Reshaping an antibody against an archaeal Sm-like protein

The starting design is an antibody Fv set against a putative snRNP Sm-like protein from Archaea. Every structure and binding effect described here is inferred by computation, and none has been measured.

Target: MTTQKPLDVLHNALGSPVIVSIKGGIEYRGKLTGYDMHMNLVMQNADEVKDGKAERRLGMVIIRGDSVVSISP

Starting design: VH: EVQLVESGGGLVQPGGSLRLSCAASGFTFSYYFLTWVRQAPGKGLEWIGYIFANSDIIYYASWAKSRSTISRDTSKNTVYLQMGSLRAEDMAVYYCARSLEILSMRLDAWGQGTTVTVSS VL: AIRMTQSPSSFSASTGDRVTITCQASESLLDYVSWYQQKPGKAPKLLIYYTDSLESGVPSRFSGSGSGTDFTLTISSLQPEDFATYYCAQVYVGTDITAVFGGGTKVEIK

Predicted starting complex, target first:
């Protein structure tokens, strides 16, 4: 059994769809293309979802790590 | 031992093209981003682009996009840089470097570079 | 345009001197910079990442600091092997990802 560190889970999600929840009830759903050790995230083709409703589609977005509540690979 | 070895440099004609290789060893190739950086004689470092070795995540400097292609062959642990329409300002040492992630510019291992000379 | 302005471009110093090199980013979304040392004919070597984190194997006389758009590399007591050119670097994320190096600072023997 291999134990994964939290950043390894992010790393293994590079190139894959993820759901990122941030403070304020907002989610971003799209392809994870970058991260750093402070949990700053870069996503491509992200859908912004607020209160269960799709608000807009973004080409590229950076999400500051201090705003991240959860990440679902 | 972590190693990056660039090759494919040499003398090229203006308007010609280059194809450089960066062979990696001593680490898990598919886990890293590989970056191309160049340095013209007597000048500073200039980023060209990078590629995640295990996927199609590729980023280019704006000046490089129109005439450059970065690619990989995971079976050979190798990254390539192809660049066309070469000019005198493309004369440089071309380095490859690795990083675990792309946001911090933590390029923790570098090759020794390969030299491209563009004739006049 | 995204730029890193590095100063001074060169200067002369003696062994034992305290050396300070500055780097100013035209923009900053992430408050960190990396620093590189390069000797003639050699590849660059990473010294500092995340503004103030020392890369493994780098002597403790090297330190980094800064925030926002202003960053500093300090060598507390210059050694003979420290005469080299130093570069700062940062990634900018806007509509695209752009990595930028500063223009370099050459530290020469007085």
């Amino acid at each position: 059994m291999t134990t994964q560190k939290p950043l390894d889970v992010l790393h293994n999600a590079l190139g894959s769809p993820v759901i990122v929840s941030i403070k304020g009830g907002i989610e971003y759903r799209g392809k994870l293309t970058g991260y750093d050790m402070h949990m700053n995230l870069v996503m491509q083709n992200a859908d912004e979802v607020k209160d269960g409703k799709a608000e807009r589609r973004l080409g590229m977005v950076i999400i500051r790590g201090d705003s991240v509540v959860s990440i679902s690979p | 031992e972590v190693q990056l070895v660039e090759s494919g440099g040499g003398l090229v004609q203006p308007g010609g093209s280059l194809r450089l290789s960066c062979a990696a060893s001593g680490f898990t190739f598919s886990y890293y981003f590989l970056t191309w950086v160049r340095q013209a004689p007597g000048k500073g470092l200039e980023w060209i682009g990078y590629i995640f070795a295990n996927s199609d995540i590729i980023y280019y400097a704006s000046w490089a996009k129109s005439r450059s292609t970065i690619s990989r062959d995971t079976s050979k642990n190798t990254v390539y840089l192809q660049m066309g329409s070469l000019r005198a300002e493309d004369m440089a040492v071309y380095y490859c470097a690795r990083s675990l992630e792309i946001l911090s510019m933590r390029l923790d291992a570098w090759g020794q570079g390969t030299t491209v000379t563009v004739s006049s | 345009a995204i730029r890193m302005t590095q100063s001074p471009s060169s200067f002369s110093a003696s062994t034992g001197d305290r050396v300070t090199i500055t780097c100013q980013a035209s923009e900053s979304l992430l408050d960190y910079v990396s620093w590189y040392q390069q000797k003639p004919g050699k590849a660059p070597k990473l010294l500092i990442y995340y503004t103030d984190s020392l890369e493994s194997g780098v002597p403790s006389r090297f330190s980094g600091s800064g925030s926002g758009t202003d960053f500093t590399l300090t060598i507390s007591s210059l050694q003979p092997e420290d005469f080299a050119t130093y570069y700062c670097a940062q990634v900018y994320v806007g509509t695209d990802i752009t990595a930028v190096f500063g223009g370099g600072t050459k530290v020469e023997i007085k």

Antibody residues carry H: or L: for the heavy or light chain and are numbered sequentially along each. Target residues have no prefix.

The heavy chain covers His11 on a target helix, Leu14 in the adjoining loop, and the strand from Lys31 to Asp36. The light chain meets the Met37–His38 loop and the hydrophobic strand residues Met60 and Ile62. Each candidate is made from the best design so far, the incumbent, and compared with it.

1. What does arginine in place of H:Tyr31 do in CDR-H1? The candidate scores about level with the start, which stays. Arginine turns a hydrogen bond to Asp8 into a salt bridge, keeps the His11 contacts and adds a hydrogen bond to Asn12. Meanwhile H:Phe52 loses touch with His11, which may offset those gains.

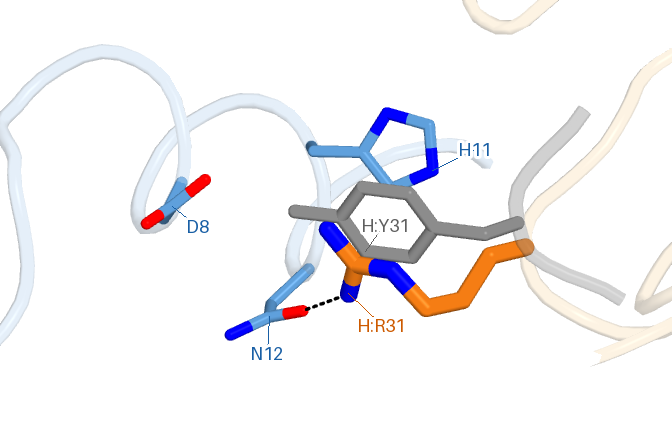
Arginine in place of H:Tyr31 near Asp8, His11 and Asn12, with the old side chain gray, the new one orange and target residues blue. In every panel, a dashed line is a polar contact in that particular model; the discussion ignores those that don't recur across predictions.

2. How about threonine in place of H:Leu103 in CDR-H3, with asparagine in place of L:Tyr32 in CDR-L1? This scores far below the incumbent. The leucine lies against Tyr35, Asp36, Asn40 and Val42, while the tyrosine hydrogen-bonds to Asp36 and leans on His38. Smaller polar residues probably leave this patch poorly covered, but the model cannot place the candidate reliably.

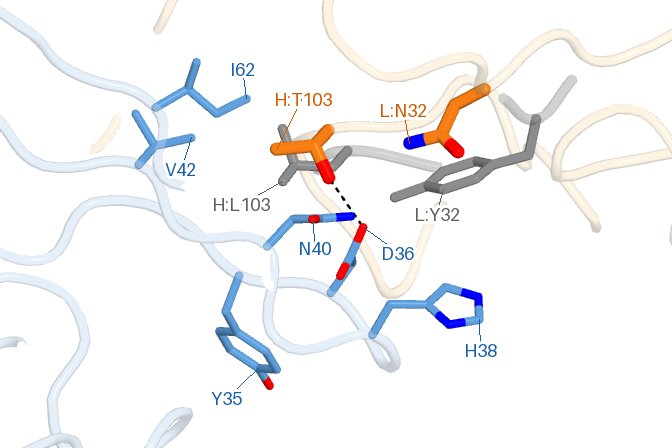
Threonine in place of H:Leu103 and asparagine in place of L:Tyr32, with Tyr35, Asp36, His38, Asn40 and Val42.

3. And proline in place of H:Leu103, alone? By the model, binding becomes much less likely, and no dependable pose emerges. Proline lacks leucine's reach toward Tyr35 and Val42 and also constrains the backbone. Either could explain why this one substitution costs so much.

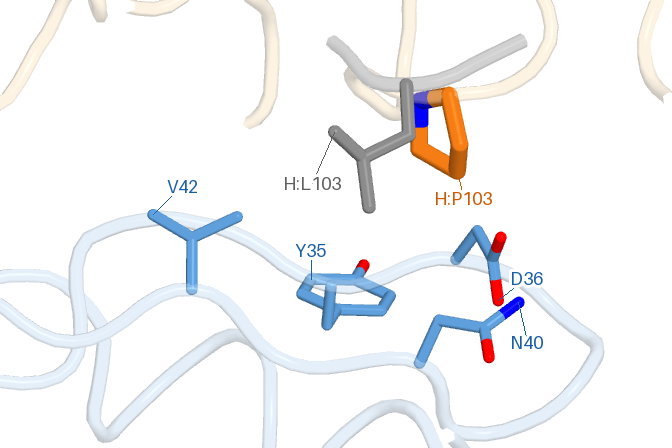
Proline in place of H:Leu103, laid onto the earlier pose beside Tyr35, Asp36, Asn40 and Val42.

4. What follows from lysine in place of L:Tyr32 and asparagine in place of L:Gly94 in CDR-L3? The pair scores below the incumbent, with an uncertain placement. Lysine could in principle pair with Asp36, but it has no ring to lay against His38. Since the glycine only grazes Met60, losing the tyrosine is the likelier cause.

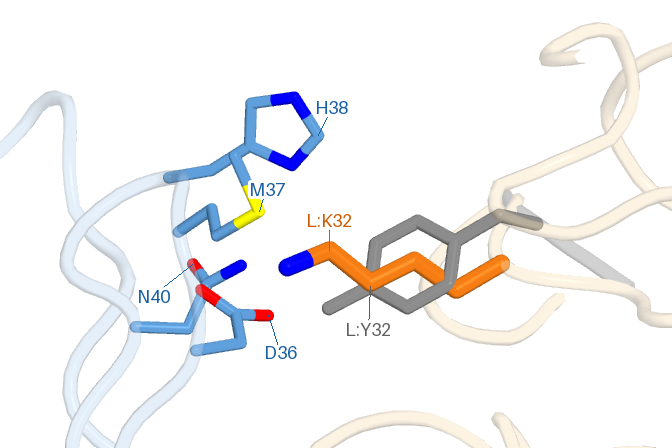
Lysine in place of L:Tyr32, overlaid on the earlier pose with Asp36, Met37, His38 and Asn40.

5. Suppose we put leucine in place of H:Tyr59 in CDR-H2 and aspartate in place of L:Gly94? The modelled interaction is essentially unchanged, so the incumbent stays. The tyrosine's hydrogen bond to Thr33 disappears, neither new residue holds a steady contact, and L:Ile97 picks up Val42. That hydrogen bond appears dispensable here.

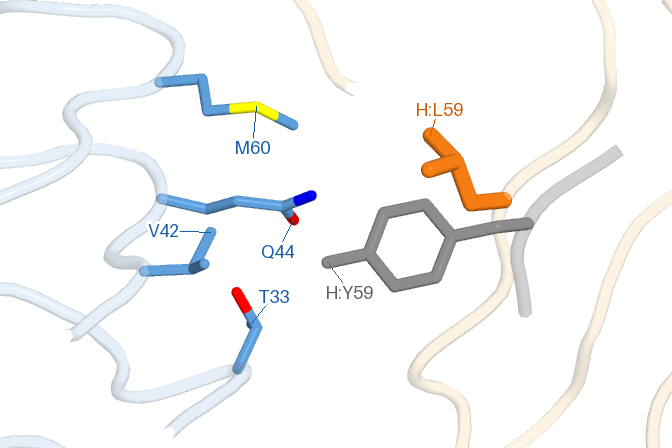
Leucine in place of H:Tyr59, with Thr33, Val42, Gln44 and Met60.

6. What comes of arginine in place of H:Tyr31, isoleucine in place of H:Leu34, tyrosine in place of H:Phe52 and tyrosine in place of H:Leu100, across the heavy-chain loops? The modelled interaction gets stronger, and this becomes the incumbent. H:Arg31 gives up Asp8 but hydrogen-bonds to Asn12 and keeps its hold on His11. H:Tyr52 still covers Leu14 while its added hydroxyl allows a hydrogen bond to His11. H:Tyr100 rests on His11 as leucine did, and position 34 stays clear of the target. Rings and polar groups plausibly suit a histidine, though no single substitution can claim the gain.

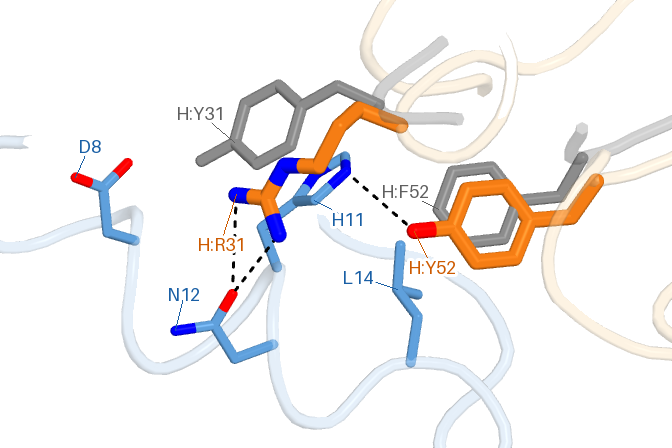
Arginine in place of H:Tyr31 and tyrosine in place of H:Phe52, with Asp8, His11, Asn12 and Leu14.

7. Does glutamate in place of L:Asp96 in CDR-L3 matter? It scores above the incumbent and is carried forward. The side chain grows by one carbon and keeps its charge. Both versions merely brush Met60, so the contacts do not explain the improvement.

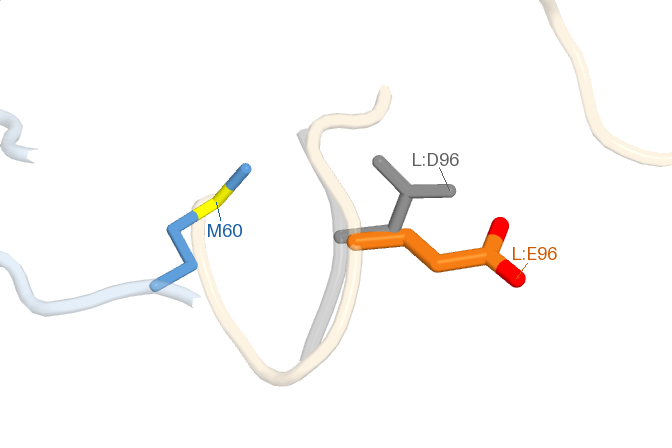
Glutamate in place of L:Asp96, near Met60.

8. What about leucine in place of L:Gly94? The candidate scores about the same and is not kept. Despite its bulk, leucine makes no more of Met60 than glycine does, and neighboring L:Val93 loses a contact it now has with Val42. The position seems to offer little hydrophobic surface to bury.

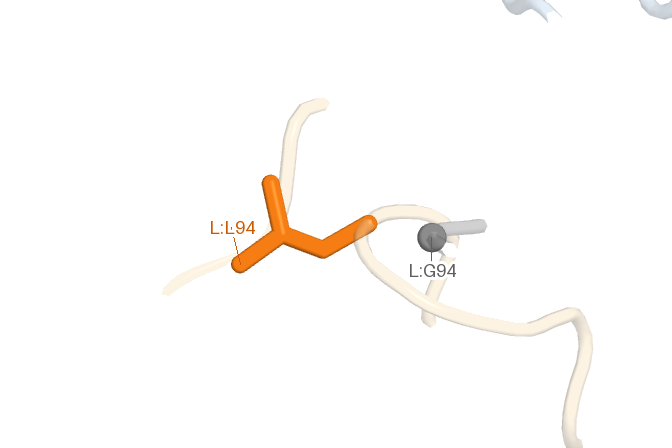
Leucine in place of L:Gly94, with no target residue close enough to draw.

9. How does the design take phenylalanine in place of H:Tyr52, aspartate in place of H:Ser55, isoleucine in place of H:Tyr59 and alanine in place of L:Thr95? It is less likely to bind, by the model. H:Asp55 gains a salt bridge to Lys31, but phenylalanine cannot hydrogen-bond to His11. Isoleucine hardly reaches Gln44 and Met60, which the incumbent's tyrosine now engages, and alanine loses a faint touch on Met60. The lost His11 bond is one possible cause among several.

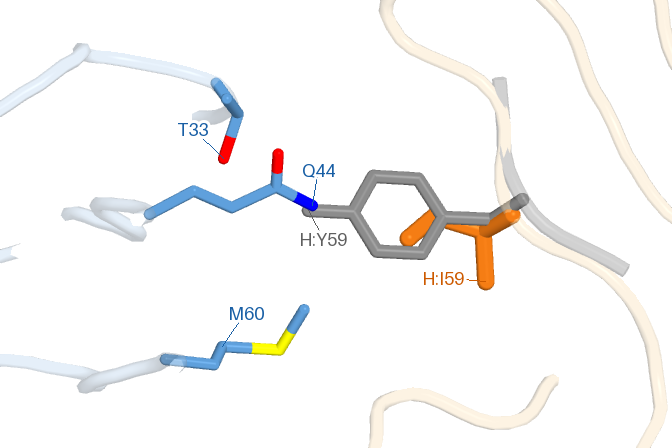
Isoleucine in place of H:Tyr59, with Thr33, Gln44 and Met60.

10. What happens with isoleucine in place of L:Leu30 in CDR-L1? The modelled interaction gets weaker. Leucine spans Asn40 and Ile62, whereas isoleucine keeps only Asn40. L:Leu29 also slips off Ile62, and L:Ile97 takes over Val42 from L:Val93. The two side chains are the same size, so shape probably matters, as isoleucine branches closer to the backbone.

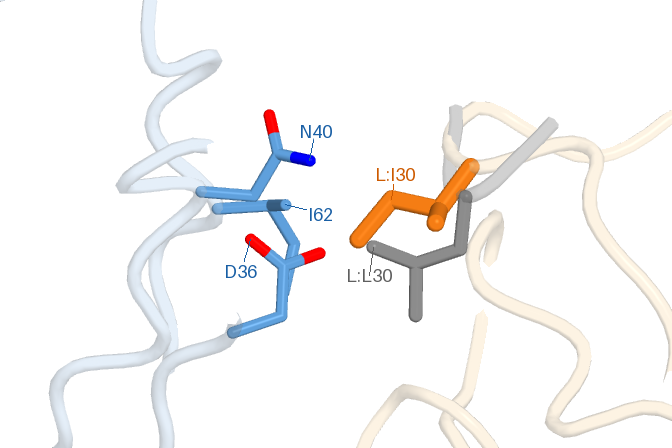
Isoleucine in place of L:Leu30, with Asp36, Asn40 and Ile62.

11. What of phenylalanine in place of both L:Leu29 and L:Leu30? This scores far below the incumbent. The rings keep the leucines' contacts with Asn40 and Ile62, and position 29 retains its backbone hydrogen bond to Arg64 while adding packing there. Only L:Val93 loses anything, its contact with Val42. That hardly accounts for so large a drop, though the rings may fit the loop poorly.

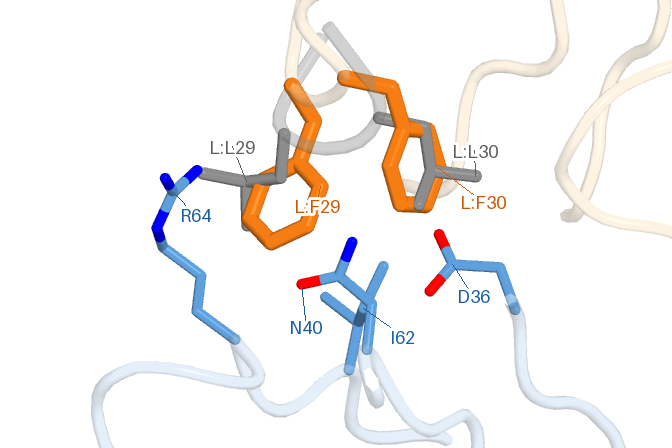
Phenylalanine in place of L:Leu29 and L:Leu30, with Asp36, Asn40, Ile62 and Arg64.

12. Next, how do glycine in place of H:Ala53, leucine in place of H:Tyr100, aspartate in place of H:Glu101 and glutamine in place of L:Leu29 fare? Predicted binding gets much weaker, and the pose is unresolved. The alanine has no steady contact, but the other substitutions remove a ring from His11, shorten the side chain lying along Tyr35 and Asp36, and put a polar group where leucine meets Ile62. Their separate costs are unknown.

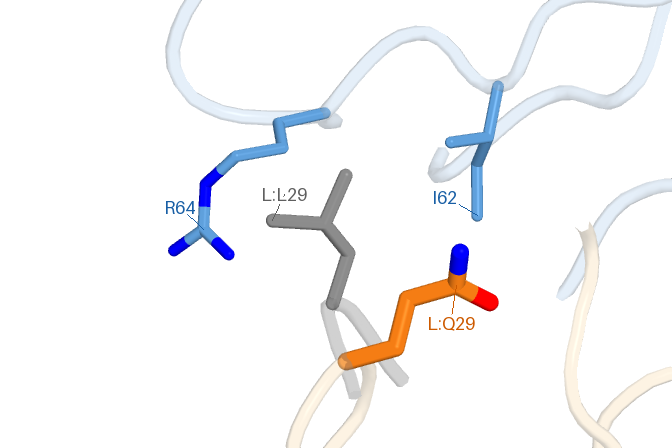
Glutamine in place of L:Leu29, with Ile62 and Arg64.

13. What results from tyrosine in place of H:Arg31, proline in place of H:Asp56, leucine in place of H:Tyr100 and isoleucine in place of L:Val93? The model finds binding far less likely and settles on no trustworthy pose. Positions 31 and 100 revert to residues the start accommodates beside His11. Suspicion therefore falls more on proline, which cannot keep the salt bridge to Lys31, or on the extra bulk where valine meets Val42, Met60 and Ile62.

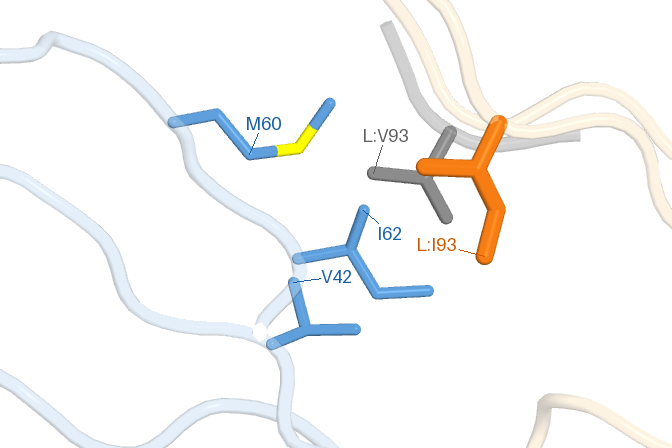
Isoleucine in place of L:Val93, with Val42, Met60 and Ile62.

14. What is the effect of histidine in place of H:Tyr59 and lysine in place of H:Arg106 in CDR-H3? The pair scores above the incumbent and replaces it. Tyrosine hydrogen-bonds to Gln44 and packs against Met60, while the smaller histidine only skims them. Neither residue at position 106 has a steady target contact, so the contacts leave this gain unexplained.

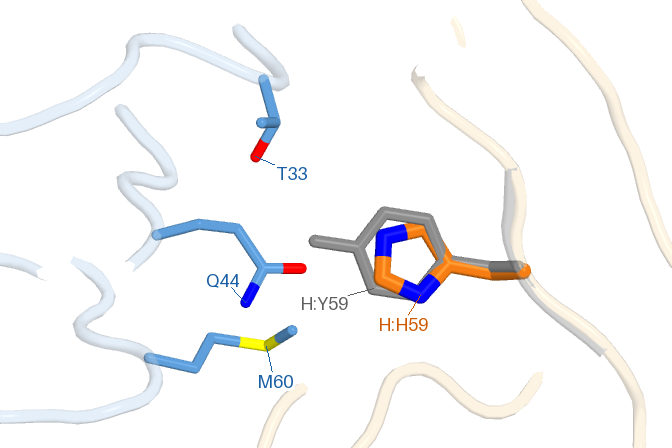
Histidine in place of H:Tyr59, with Thr33, Gln44 and Met60.

15. Where do glutamine in place of H:Asp56, isoleucine in place of L:Tyr50, isoleucine in place of L:Val93 and tyrosine in place of L:Thr95 lead? The modelled interaction weakens sharply. Neutral glutamine trades the Lys31 salt bridge for a backbone hydrogen bond and contact with Gly15. In CDR-L2, isoleucine still touches Met37 but loses the hydrogen bond to its backbone, along with Asp36 and His38. L:Ile93 keeps valine's partners, and L:Tyr95 finds none. The losses at H:Asp56 and L:Tyr50 are the most plausible causes.

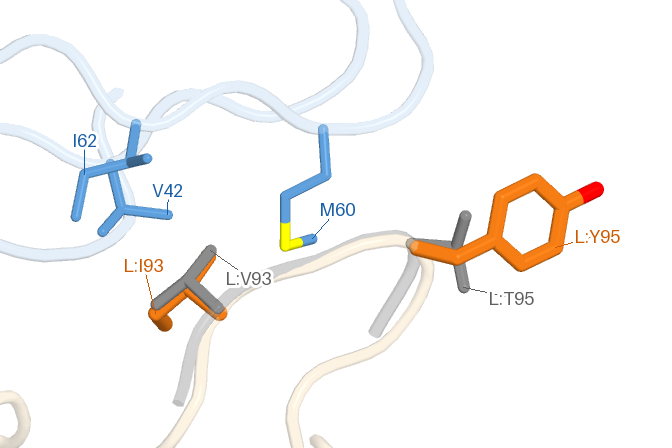
Isoleucine in place of L:Val93 and tyrosine in place of L:Thr95, with Val42, Met60 and Ile62.

16. What does tyrosine in place of H:His59 do by itself? It scores below the incumbent. Yet tyrosine hydrogen-bonds to Thr33 and Gln44 and packs against Thr33 and Met60, where histidine barely makes contact. With H:Lys106 held constant, this isolates a preference for histidine, and shows that more contacts need not mean stronger predicted binding.

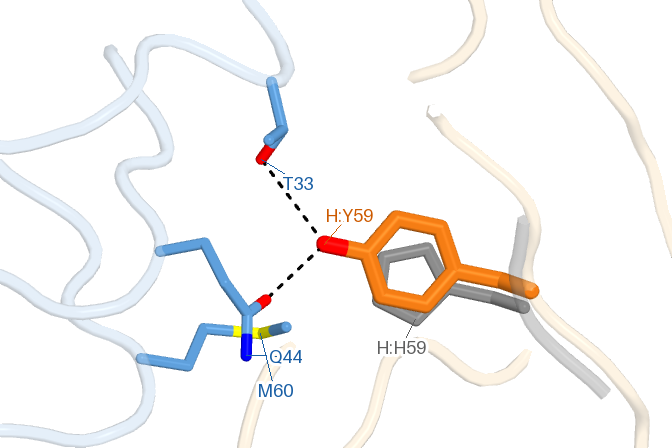
Tyrosine in place of H:His59, with Thr33, Gln44 and Met60.

17. How about valine in place of H:Ile57, phenylalanine in place of L:Leu29, aspartate in place of L:Gly94 and serine in place of L:Glu96? By the model, this candidate is much less likely to bind. The shorter valine in CDR-H2 keeps Thr33 but loses Leu14 and Gly15. Phenylalanine stays on Ile62 without the backbone bond to Arg64, and positions 94 and 96 still only graze Met60. L:Leu30 also leaves Ile62, so thinner coverage of both hydrophobic patches may contribute.

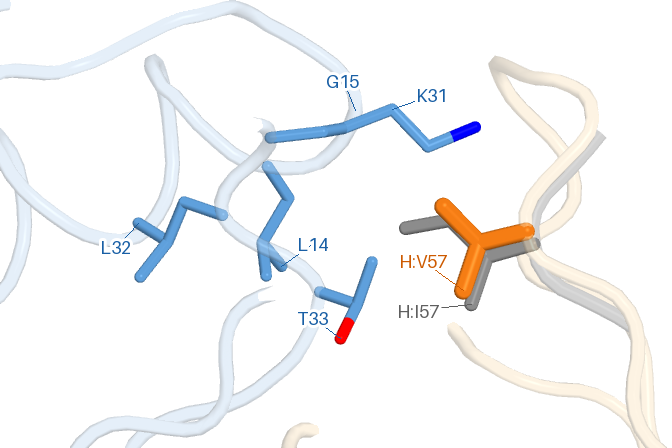
Valine in place of H:Ile57, with Leu14, Gly15, Lys31 and Thr33.

18. What happens with lysine in place of H:Tyr100, proline in place of H:Leu103, asparagine in place of L:Tyr50 and aspartate in place of L:Glu96? The candidate scores far below the incumbent and cannot be positioned with confidence. It gives up the rings against His11 and the Met37–His38 loop, the leucine over Tyr35 and Val42, and the glutamate favored earlier. Proline was very costly alone and may be sufficient explanation.

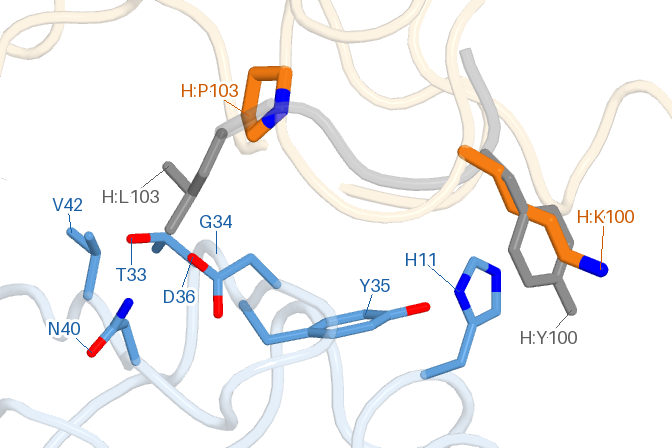
Proline in place of H:Leu103 and lysine in place of H:Tyr100, laid onto the earlier pose with His11, Tyr35, Asp36 and Val42.

The best design overall is candidate 14, which scores far above the start and has a confidently predicted interface. It carries H:Arg31, H:Ile34, H:Tyr52, H:His59, H:Tyr100, H:Lys106 and L:Glu96.

Final design: VH: EVQLVESGGGLVQPGGSLRLSCAASGFTFSRYFITWVRQAPGKGLEWIGYIYANSDIIHYASWAKSRSTISRDTSKNTVYLQMGSLRAEDMAVYYCARSYEILSMKLDAWGQGTTVTVSS VL: AIRMTQSPSSFSASTGDRVTITCQASESLLDYVSWYQQKPGKAPKLLIYYTDSLESGVPSRFSGSGSGTDFTLTISSLQPEDFATYYCAQVYVGTEITAVFGGGTKVEIK

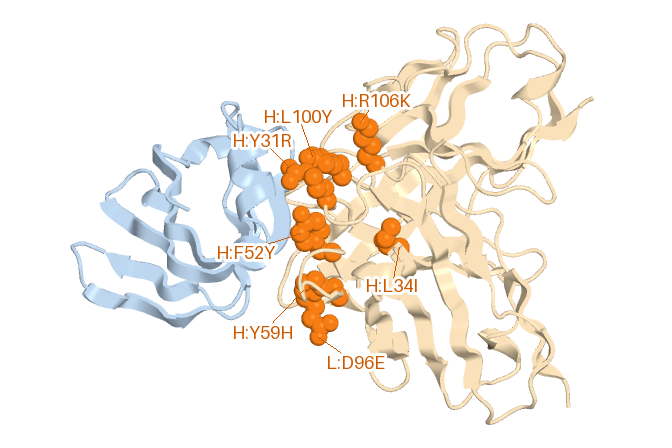
The final complex, with the target pale blue, the binder pale orange and side chains that differ from the start as orange spheres.

So what does this target want? The predictions favor aliphatic side chains of the right shape on its hydrophobic patches: H:Leu103 over Tyr35 and Val42, and L:Leu29 and L:Leu30 against Ile62, with L:Val93 alongside. H:Ile57 and H:Phe33 cover Leu14.

Around His11 and Asn12, they favor the rings and hydrogen-bonding groups of H:Arg31, H:Tyr52 and H:Tyr100 as a set. They also support keeping the tyrosines L:Tyr32 and L:Tyr50 around Asp36, Met37 and His38, and the acidic H:Asp56 opposite Lys31, although these were only changed in combinations. At the edge, H:His59 is preferred to tyrosine and L:Glu96 to aspartate, for reasons the contacts do not reveal.

The clearest things to avoid, by the model, are proline in place of H:Leu103, isoleucine in place of L:Leu30, and phenylalanines in place of both CDR-L1 leucines. An added contact is not enough, on its own, to justify a substitution.